Engineer: The target is a polymerase nucleotidyl transferase domain-containing protein from Alphaproteobacteria, possibly just one domain of it: MTSRLAPVLDELRRAAPDLQRRGIVHAGVFGSVARGDERPDSDIDIVIEYDVERIGDILDLVTVADAIGGMVRRRLPGSRVDVADACMLRPPVRAAVQRDAVYAF

The starting antibody Fv is: VH: QVQLQQSGPELVKPGVSVKISCKASGYTSTINSMYWVKQRPGQGLEWIGWIIPYLGKIKYNEKFKGKATLTADTSSSTASMQLSSLTSEDSAVYFCARDDDDGIQYWGQGTSVTVSS VL: DIVLTQSPASLAVSLGQRATISCRASESVSRDDSIFMNWYQQKPGQPPKLLIYRVSNLQSGIPARFSGSGSRTDFTLTINPVEADDVATYYCQQESTSPVTFGSGTKLEIK

Predicted structure:
Amino acid sequence: MTSRLAPVLDELRRAAPDLQRRGIVHAGVFGSVARGDERPDSDIDIVIEYDVERIGDILDLVTVADAIGGMVRRRLPGSRVDVADACMLRPPVRAAVQRDAVYAF
Amino acid sequence: QVQLQQSGPELVKPGVSVKISCKASGYTSTINSMYWVKQRPGQGLEWIGWIIPYLGKIKYNEKFKGKATLTADTSSSTASMQLSSLTSEDSAVYFCARDDDDGIQYWGQGTSVTVSS
Amino acid sequence: DIVLTQSPASLAVSLGQRATISCRASESVSRDDSIFMNWYQQKPGQPPKLLIYRVSNLQSGIPARFSGSGSRTDFTLTINPVEADDVATYYCQQESTSPVTFGSGTKLEIK
């Protein structure tokens, strides 16, 4: 019965100083968890926005995605976490983010 | 599903420059890193640098600064590498390759550069 | 620069047996708790072909008889069982730390 949205937002907010030092400007949850209609096995969809000047290469973004996935799974064991790069959203995903995203920061 | 087609072999004299092109075709995303790699005959692989057009970033292996110049033209899906002031040490096969954060999966066929003395 | 030293430099293995190729890094190749160590196969006249990415992930289309493992400075590519099509040179490669570097290579032959 309890939504996974609040715990995920709490983890992102707690991590915000570290993520911001790594070039992340905004991070939020979108998709079914953000809408409140998730199933227990739904993916947790997270979007990140970053300052291009702070990102050295694409592997910097991969390490951020790994870190976010790890912290969410420590709070919510067994979760599948998908981290989307706001600069590379395909049109359906971009629409979902614009419609549904709830930002931690 | 991505294919990288490189320009043909080059036979050149010492002291000139050569430009190798690498055209991407097939189904592609707009985000990628294009790597350039040198392989001398019977030897291993050396990374020359990468270019990430969507971030506006280029990085060179310090060993190749002043030797190689990387450019990209996103409208034609073409990356290029210019090698300047060629010597016999520059004779090699040069690869372009695409890094999509899951390792370097897509490689061009290679461009042989031969610098005759 | 991180030097990747492969051993052995060449290896002869009977069909159906296990081949093990080591890659030792001169320093840790971690990047924010991630490890970008990859393995490639190269046959004469061809570009390198990605086998394993990020230490142990099998690239799509690569047979499950290829596997990778390791951490910090010591990494291993295993081919089990070895088949005739596996005759090639194998390279490890790290992109955790700039400059990107490749291993010295291991030539696999069938005896």
């Amino acid at each position: 019965m309890t939504s996974r949205l609040a715990p995920v937002l709490d983890e992102l907010r707690r991590a915000a100083p570290d993520l911001q030092r790594r070039g992340i400007v905004h991070a939020g949850v979108f998709g079914s968890v953000a809408r409140g209609d998730e199933r227990p096995d739904s993916d947790i969809d997270i979007v990140i926005e970053y300052d291009v000047e702070r990102i050295g290469d694409i592997l910097d973004l991969v390490t951020v995605a790994d870190a976010i996935g790890g912290m969410v799974r420590r709070r919510l064991p067994g979760s599948r976490v998908d981290v989307a790069d706001a600069c590379m959203l395909r049109p359906p995903v971009r629409a979902a983010v614009q419609r549904d995203a709830v930002y931690a920061f | 599903q991505v294919q990288l087609q490189q320009s043909g072999p080059e036979l050149v004299k010492p002291g000139v420059s050569v430009k190798i092109s690498c055209k991407a075709s097939g189904y592609t995303s707009t985000i990628n890193s294009m790597y350039w790699v040198k392989q001398r005959p019977g030897q291993g692989l050396e990374w020359i640098g990468w270019i990430i057009p969507y971030l506006g970033k280029i990085k060179y292996n310090e060993k190749f600064k002043g030797k190689a110049t990387l450019t990209a033209d996103t409208s034609s899906s073409t990356a290029s590498m210019q090698l300047s002031s060629l010597t016999s040490e520059d004779s090699a096969v040069y690869f372009c390759a695409r890094d999509d954060d899951d390792g370097i999966q897509y490689w061009g066929q290679g461009t042989s550069v031969t610098v005759s003395s | 620069d991180i030097v990747l030293t492969q051993s052995p430099a060449s290896l002869a293995v009977s069909l159906g047996q296990r081949a093990t190729i080591s890659c030792r890094a001169s320093e840790s190749v971690s990047r924010d708790d991630s490890i970008f160590m990859n393995w490639y196969q190269q046959k004469p006249g061809q570009p390198p072909k990605l086998l394993i990415y990020r230490v142990s992930n099998l690239q799509s289309g690569i047979p499950a008889r290829f596997s990778g493992s390791g951490s910090r400075t010591d990494f291993t590519l295993t081919i089990n069982p070895v088949e005739a099509d596996d005759v090639a040179t194998y390279y490890c490669q790290q992109e955790s730390t700039s400059p990107v570097t490749f291993g010295s290579g291991t030539k696999l032959e069938i005896k």

Where does it sit?

Analyst: On a mainly helical stretch of the target from Asp57 to Asp66, where acidic side chains flank hydrophobic Ile58, Leu59 and Val62. Arg22, Val52 and Met88 also take part. All structures and outcomes here are predicted, and none is measured.

Numbering is sequential along each chain. Binder residues carry VH or VL, and the rest are the target's. Each variant is compared with the parent, the best design so far.

Engineer: Rate VH Y54S as positive, negative or null for affinity.

Analyst: Null, most likely, so the parent stays. VH Tyr54 in CDR-H2 has no stable contact to lose, and serine only grazes Met88. New contacts from VH Ser29 to Arg90 and VH Ile52 to Ile58 bring no net gain.

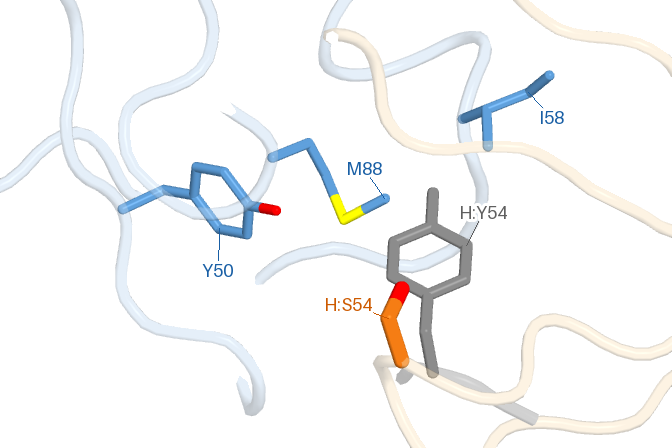
VH Y54S near Tyr50, Ile58 and Met88, with the old side chain gray, the new one orange and target residues blue, as in all close-ups. The close-ups each come from a single predicted structure, whose polar contacts are dashed; a bond that most other predictions lack is treated as absent in the text.

Engineer: Is binding preserved, improved or reduced following VH D100A with VL D32N?

Analyst: Reduced, the prediction says, and both are dropped. VH Asp100 in CDR-H3 only brushes Ile58, while VL Asp32 in CDR-L1 forms a salt bridge with Arg22 and rests against Thr63. The variant has no reliable pose. Neutral asparagine cannot keep that bridge, which is a plausible cause, though the replacements aren't separated.

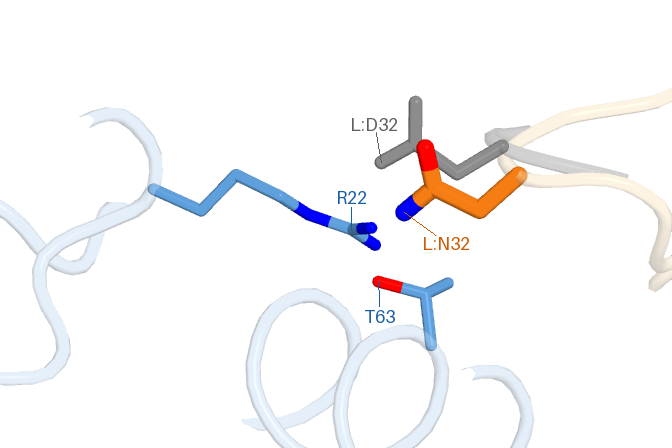
VL D32N near Arg22 and Thr63, overlaid on the parent's pose.

Engineer: Any binding benefit from VH L55Y with VL E95D?

Analyst: None. It's a large predicted liability, so we keep the parent. VH Leu55 in CDR-H2 lies against Val52, and VL Glu95 in CDR-L3 against Leu59. The variant cannot be placed confidently. Tyrosine may be too bulky, or aspartate may bring its charge to an awkward spot.

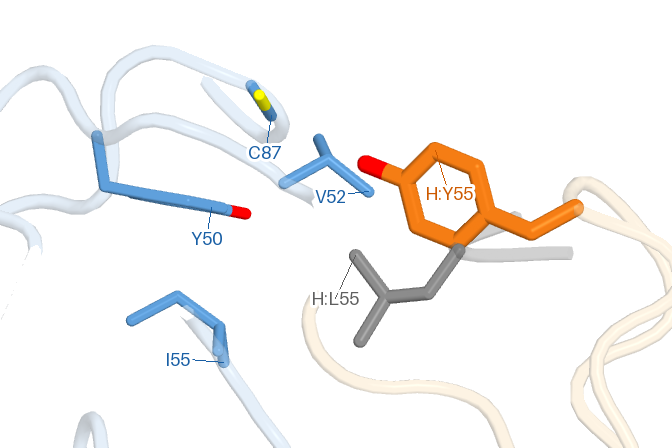
VH L55Y near Tyr50, Val52, Ile55 and Cys87, overlaid on the parent's pose.

Engineer: If we make VH Y54W, do we lose affinity?

Analyst: No, predicted affinity is kept, and so is the parent. The larger ring reaches Tyr50 and Met88, where tyrosine has no lasting contact. The contacts don't explain why this earns nothing.

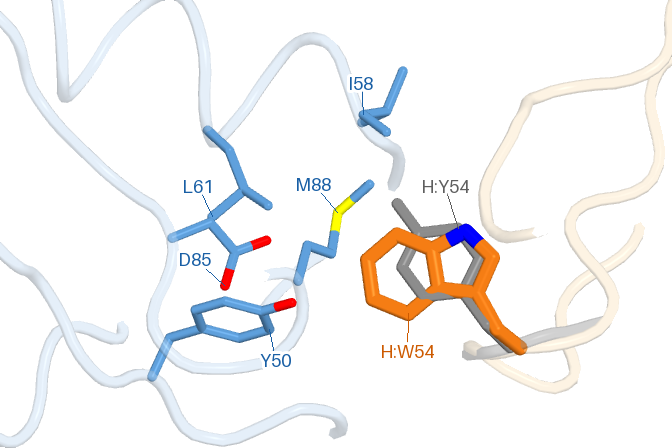
VH Y54W near Tyr50, Ile58, Leu61, Asp85 and Met88.

Engineer: Is binding worse or better with VH W50L and VL R31L?

Analyst: Far worse in the prediction, and neither is retained. VH Trp50 in CDR-H2 covers Asp57. VL Arg31 in CDR-L1 forms salt bridges to Asp57 and Asp60 and touches Leu59 and Thr63. Leucines offer less surface and no countercharge to this acidic patch, which may be why no dependable pose emerges.

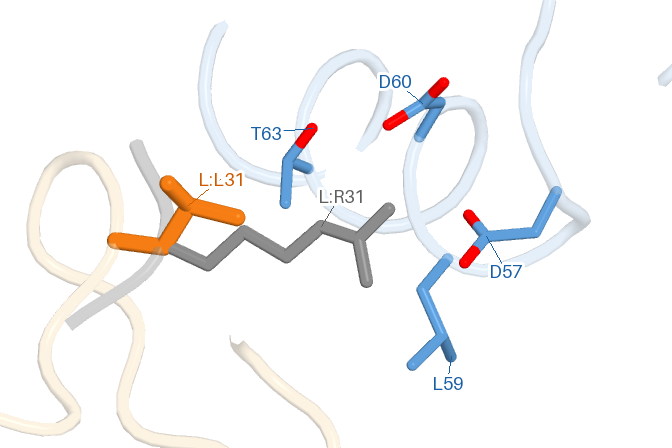
VL R31L near Asp57, Leu59, Asp60 and Thr63, overlaid on the parent's pose.

Engineer: How would you rate VH I31F with VL S34I for affinity?

Analyst: Positive, most likely, and this becomes the parent. In CDR-H1, VH Ile31 touches Met88, whereas phenylalanine settles among Ile48, Ile58, Leu61, Ala65 and Asp85. VL Ile34 trades serine's hydrogen bond to Asp66 for packing against Thr63 and Asp66.

VH Ile52 also reaches Ile58, and VH Tyr54 now meets Cys87 and Met88, while VL Arg31 leaves Thr63. Filling a mostly hydrophobic pocket is an attractive explanation, but the pair shares the credit.

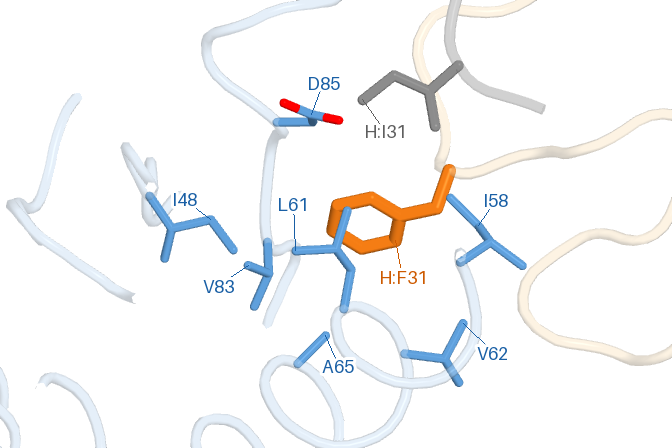
VH I31F among Ile48, Ile58, Leu61, Val62, Ala65, Val83 and Asp85, with the old binder overlaid on the new pose.

Engineer: Do VL R31G/D32H/E95Y preserve, improve or reduce binding?

Analyst: They sharply reduce predicted binding, so the parent stands. They remove the side chains that pair with Asp57, Asp60 and Arg22, and put a bulky ring where VL Glu95 meets Leu59. With no trustworthy pose, I can only infer that the lost charge pairing matters.

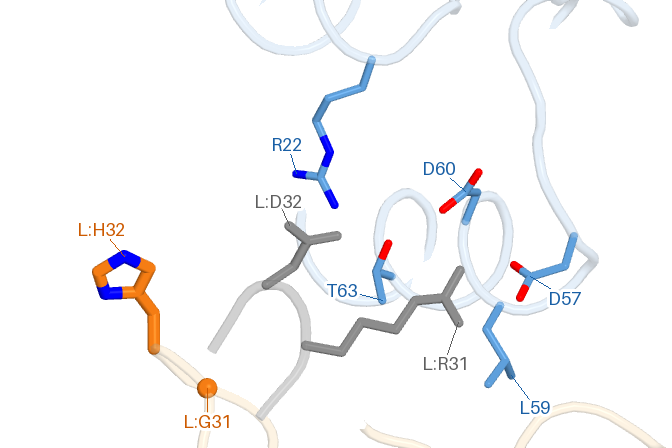
VL R31G/D32H near Arg22, Asp57, Leu59, Asp60 and Thr63, overlaid on the parent's pose.

Engineer: Any benefit from VH S29I/F31W/Y54N?

Analyst: None. They're a predicted liability and are discarded. VH Trp31 lies on Cys87 and Met88 instead of in the pocket, perhaps because it is too large. VH Asn54 loses tyrosine's packing and its hydrogen bond to Asp85, and VH Ile29 loses serine's faint touch on Met88 and Arg90. Other CDR-H2 contacts, to Tyr50, Val52 and Ile58, also go.

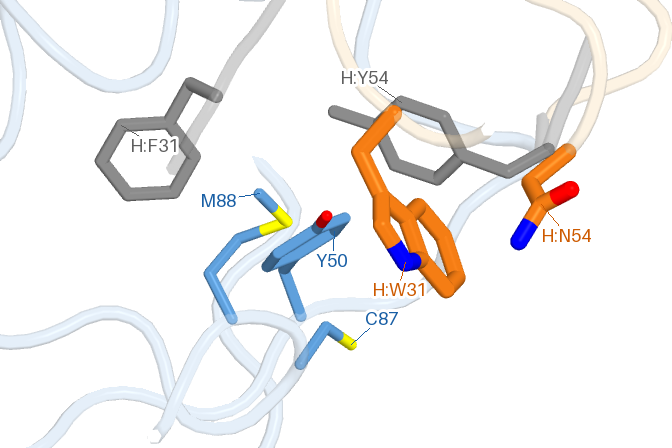
VH F31W/Y54N near Tyr50, Cys87 and Met88, with the old binder overlaid on the new pose.

Engineer: If we make VH D99F, do we lose affinity?

Analyst: No, we're predicted to gain it, and this is the new parent. VH Asp99 in CDR-H3 hardly reaches Ile58 and Leu59. Phenylalanine packs against both and against Val62, which VH Asp101 largely gives up. A nonpolar ring presumably suits this greasy patch better than a carboxylate that needs water.

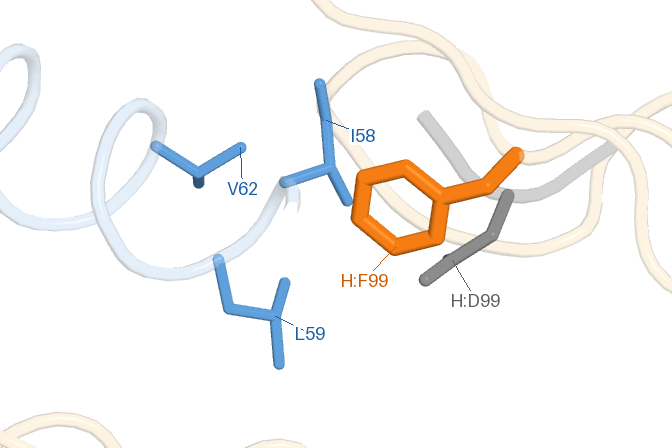
VH D99F near Ile58, Leu59 and Val62.

Engineer: Worse or better with VH P53T/D101G?

Analyst: Better, by prediction, and both carry forward. VH position 53 has no stable contact either way, and VH position 101 still just skims Val62. VH Trp50 gains Gly56 and VH Leu55 gains Cys87, while VH Thr30 loses Ala84 and Asp85, and VH Phe31 loses Val62. These shifts don't clearly explain the gain. Freer loops, or less negative charge near an acidic target, might contribute.

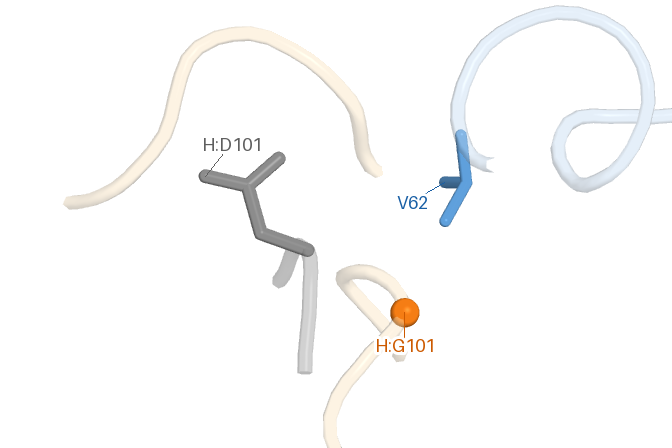
VH D101G near Val62.

Engineer: Rate VH T30V/Y54H with VL F36L for affinity.

Analyst: Most likely strongly negative, so the parent is unchanged. VL Phe36 in CDR-L1 spans Leu59, Val62 and Thr63, but leucine scarcely reaches Leu59. VL Asp32 also loses its bonds to Arg22 and Thr63.

VH Val30 gains packing on Asp85. VH His54 still touches Met88 and hydrogen-bonds to Asp85, adding a bond to Tyr50 but losing Cys87. The weakened VL contacts look the likelier cause, though nothing isolates them.

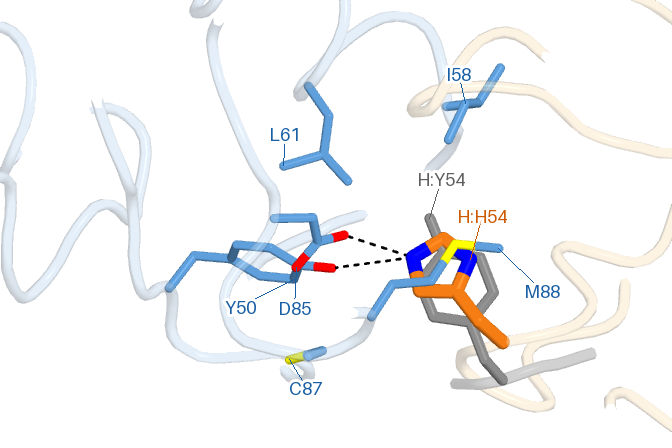
VH Y54H near Tyr50, Ile58, Leu61, Asp85, Cys87 and Met88.

Engineer: Is binding preserved, improved or reduced following VH Y54S with VL R31L?

Analyst: Greatly reduced in the prediction, with no credible pose, and both are set aside. Leucine again removes the salt bridges to Asp57 and Asp60. Serine is harmless in the starting design, but in this parent VH Tyr54 engages Asp85, Cys87 and Met88, so either replacement could hurt.

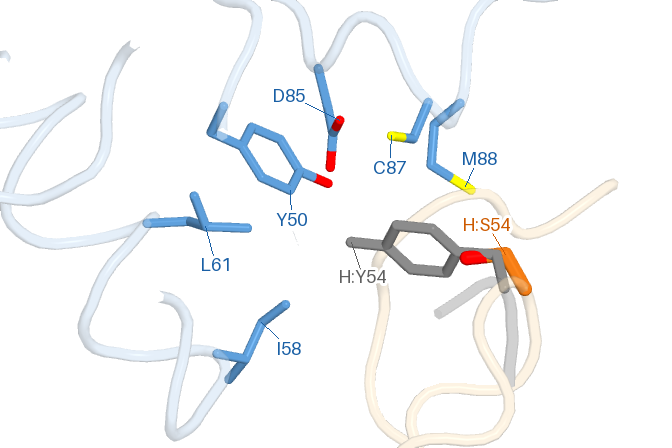
VH Y54S near Tyr50, Ile58, Leu61, Asp85, Cys87 and Met88, overlaid on the parent's pose.

Engineer: Any binding benefit from VH N32H with VL E95G/P99E?

Analyst: Yes, a predicted benefit, making this the parent. VH His32 in CDR-H1 rests on Met88, which asparagine only grazes, and a flat ring can suit methionine's flexible chain. In CDR-L3, VL position 95 stays marginal at Leu59 and VL position 99 has no stable contact. VH Trp50 loses Gly56. The histidine may help, but its share is unknown.

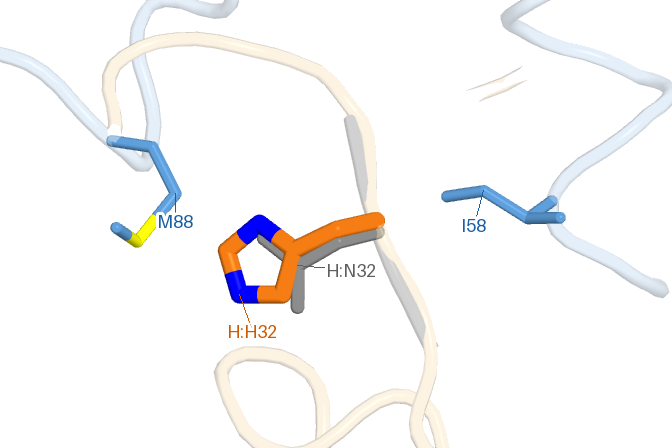
VH N32H near Ile58 and Met88.

Engineer: If we make VH T28V/F99L, do we lose affinity?

Analyst: Yes, predicted affinity falls, so we stay with the parent. VH Leu99 keeps Leu59 but loses Ile58, suggesting that the ring's reach matters. VH Val28 loses threonine's light touch on Met88 and Arg90. Elsewhere, VH Lys57 loses packing on Ile55 and VL Asp32 leaves Thr63, though VL Ser98 gains Asp57.

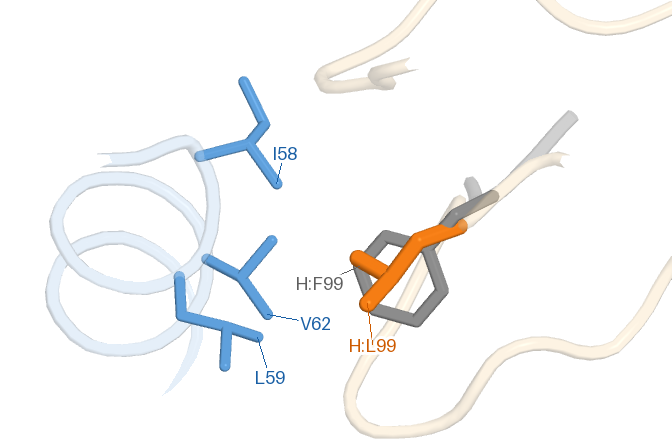
VH F99L near Ile58, Leu59 and Val62.

Engineer: Is binding worse or better with VH I104L and VL V29A?

Analyst: Neither. Predicted binding is about unchanged, and the parent remains. These CDR-H3 and CDR-L1 positions make no lasting target contact before or after. VL Asp32 loses its hydrogen bond to Thr63 at no evident cost.

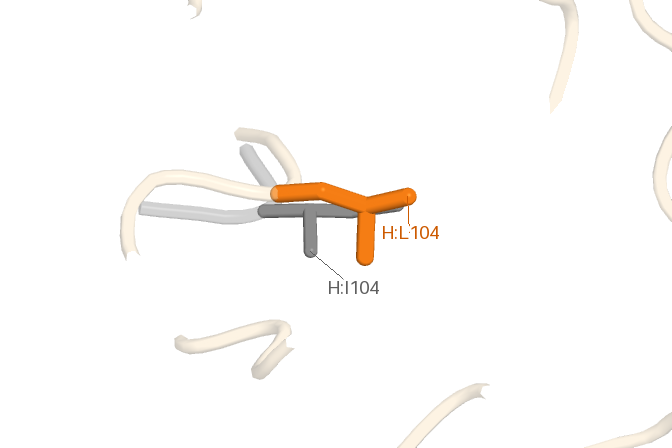
VH I104L, with no target residue close enough to draw.

Engineer: Which design is best overall?

Analyst: The one carrying VH I31F/N32H/P53T/D99F/D101G and VL S34I/E95G/P99E. It is predicted to bind far better than the start, with a confidently modelled interface.

Its sequence is: VH: QVQLQQSGPELVKPGVSVKISCKASGYTSTFHSMYWVKQRPGQGLEWIGWIITYLGKIKYNEKFKGKATLTADTSSSTASMQLSSLTSEDSAVYFCARFDGDGIQYWGQGTSVTVSS VL: DIVLTQSPASLAVSLGQRATISCRASESVSRDDIIFMNWYQQKPGQPPKLLIYRVSNLQSGIPARFSGSGSRTDFTLTINPVEADDVATYYCQQGSTSEVTFGSGTKLEIK

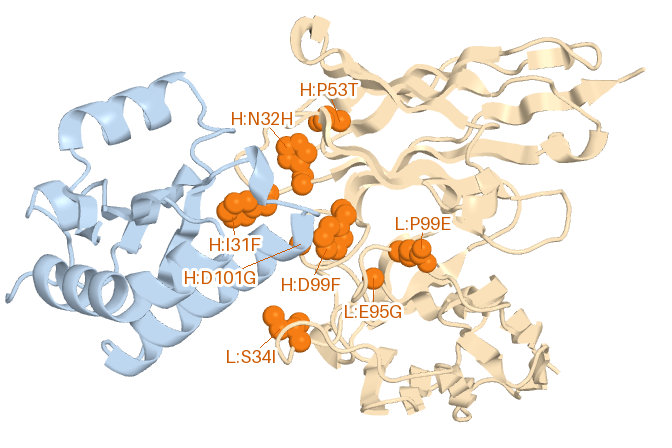
The final complex, with the target pale blue, the binder pale orange and side chains that differ from the start as orange spheres.

Engineer: So what does this target want from a binder?

Analyst: The predictions favor aromatic rings on its hydrophobic surface: VH Phe31 in the pocket by Ile48, Ile58 and Leu61, VH Phe99 on Ile58 and Leu59, and VL Phe36 across Leu59, Val62 and Thr63. At the edge, VH His32 and VH Tyr54 cover Met88, and the tyrosine hydrogen-bonds to Asp85. VH Trp50, VH Ile52, VH Leu55 and VH Lys57 line the stretch from Tyr50 to Ile58.

They also favor complementary charges around that core: VL Arg31 for Asp57 and Asp60, VL Asp32 for Arg22, and VL Arg54 for Asp66, although that last position is never varied.

They argue against a carboxylate at VH position 99. With less certainty, since those replacements come in groups, they also argue against removing the CDR-L1 charges, enlarging VH Phe31 to tryptophan, or shrinking VH Phe99 or VL Phe36 to leucine.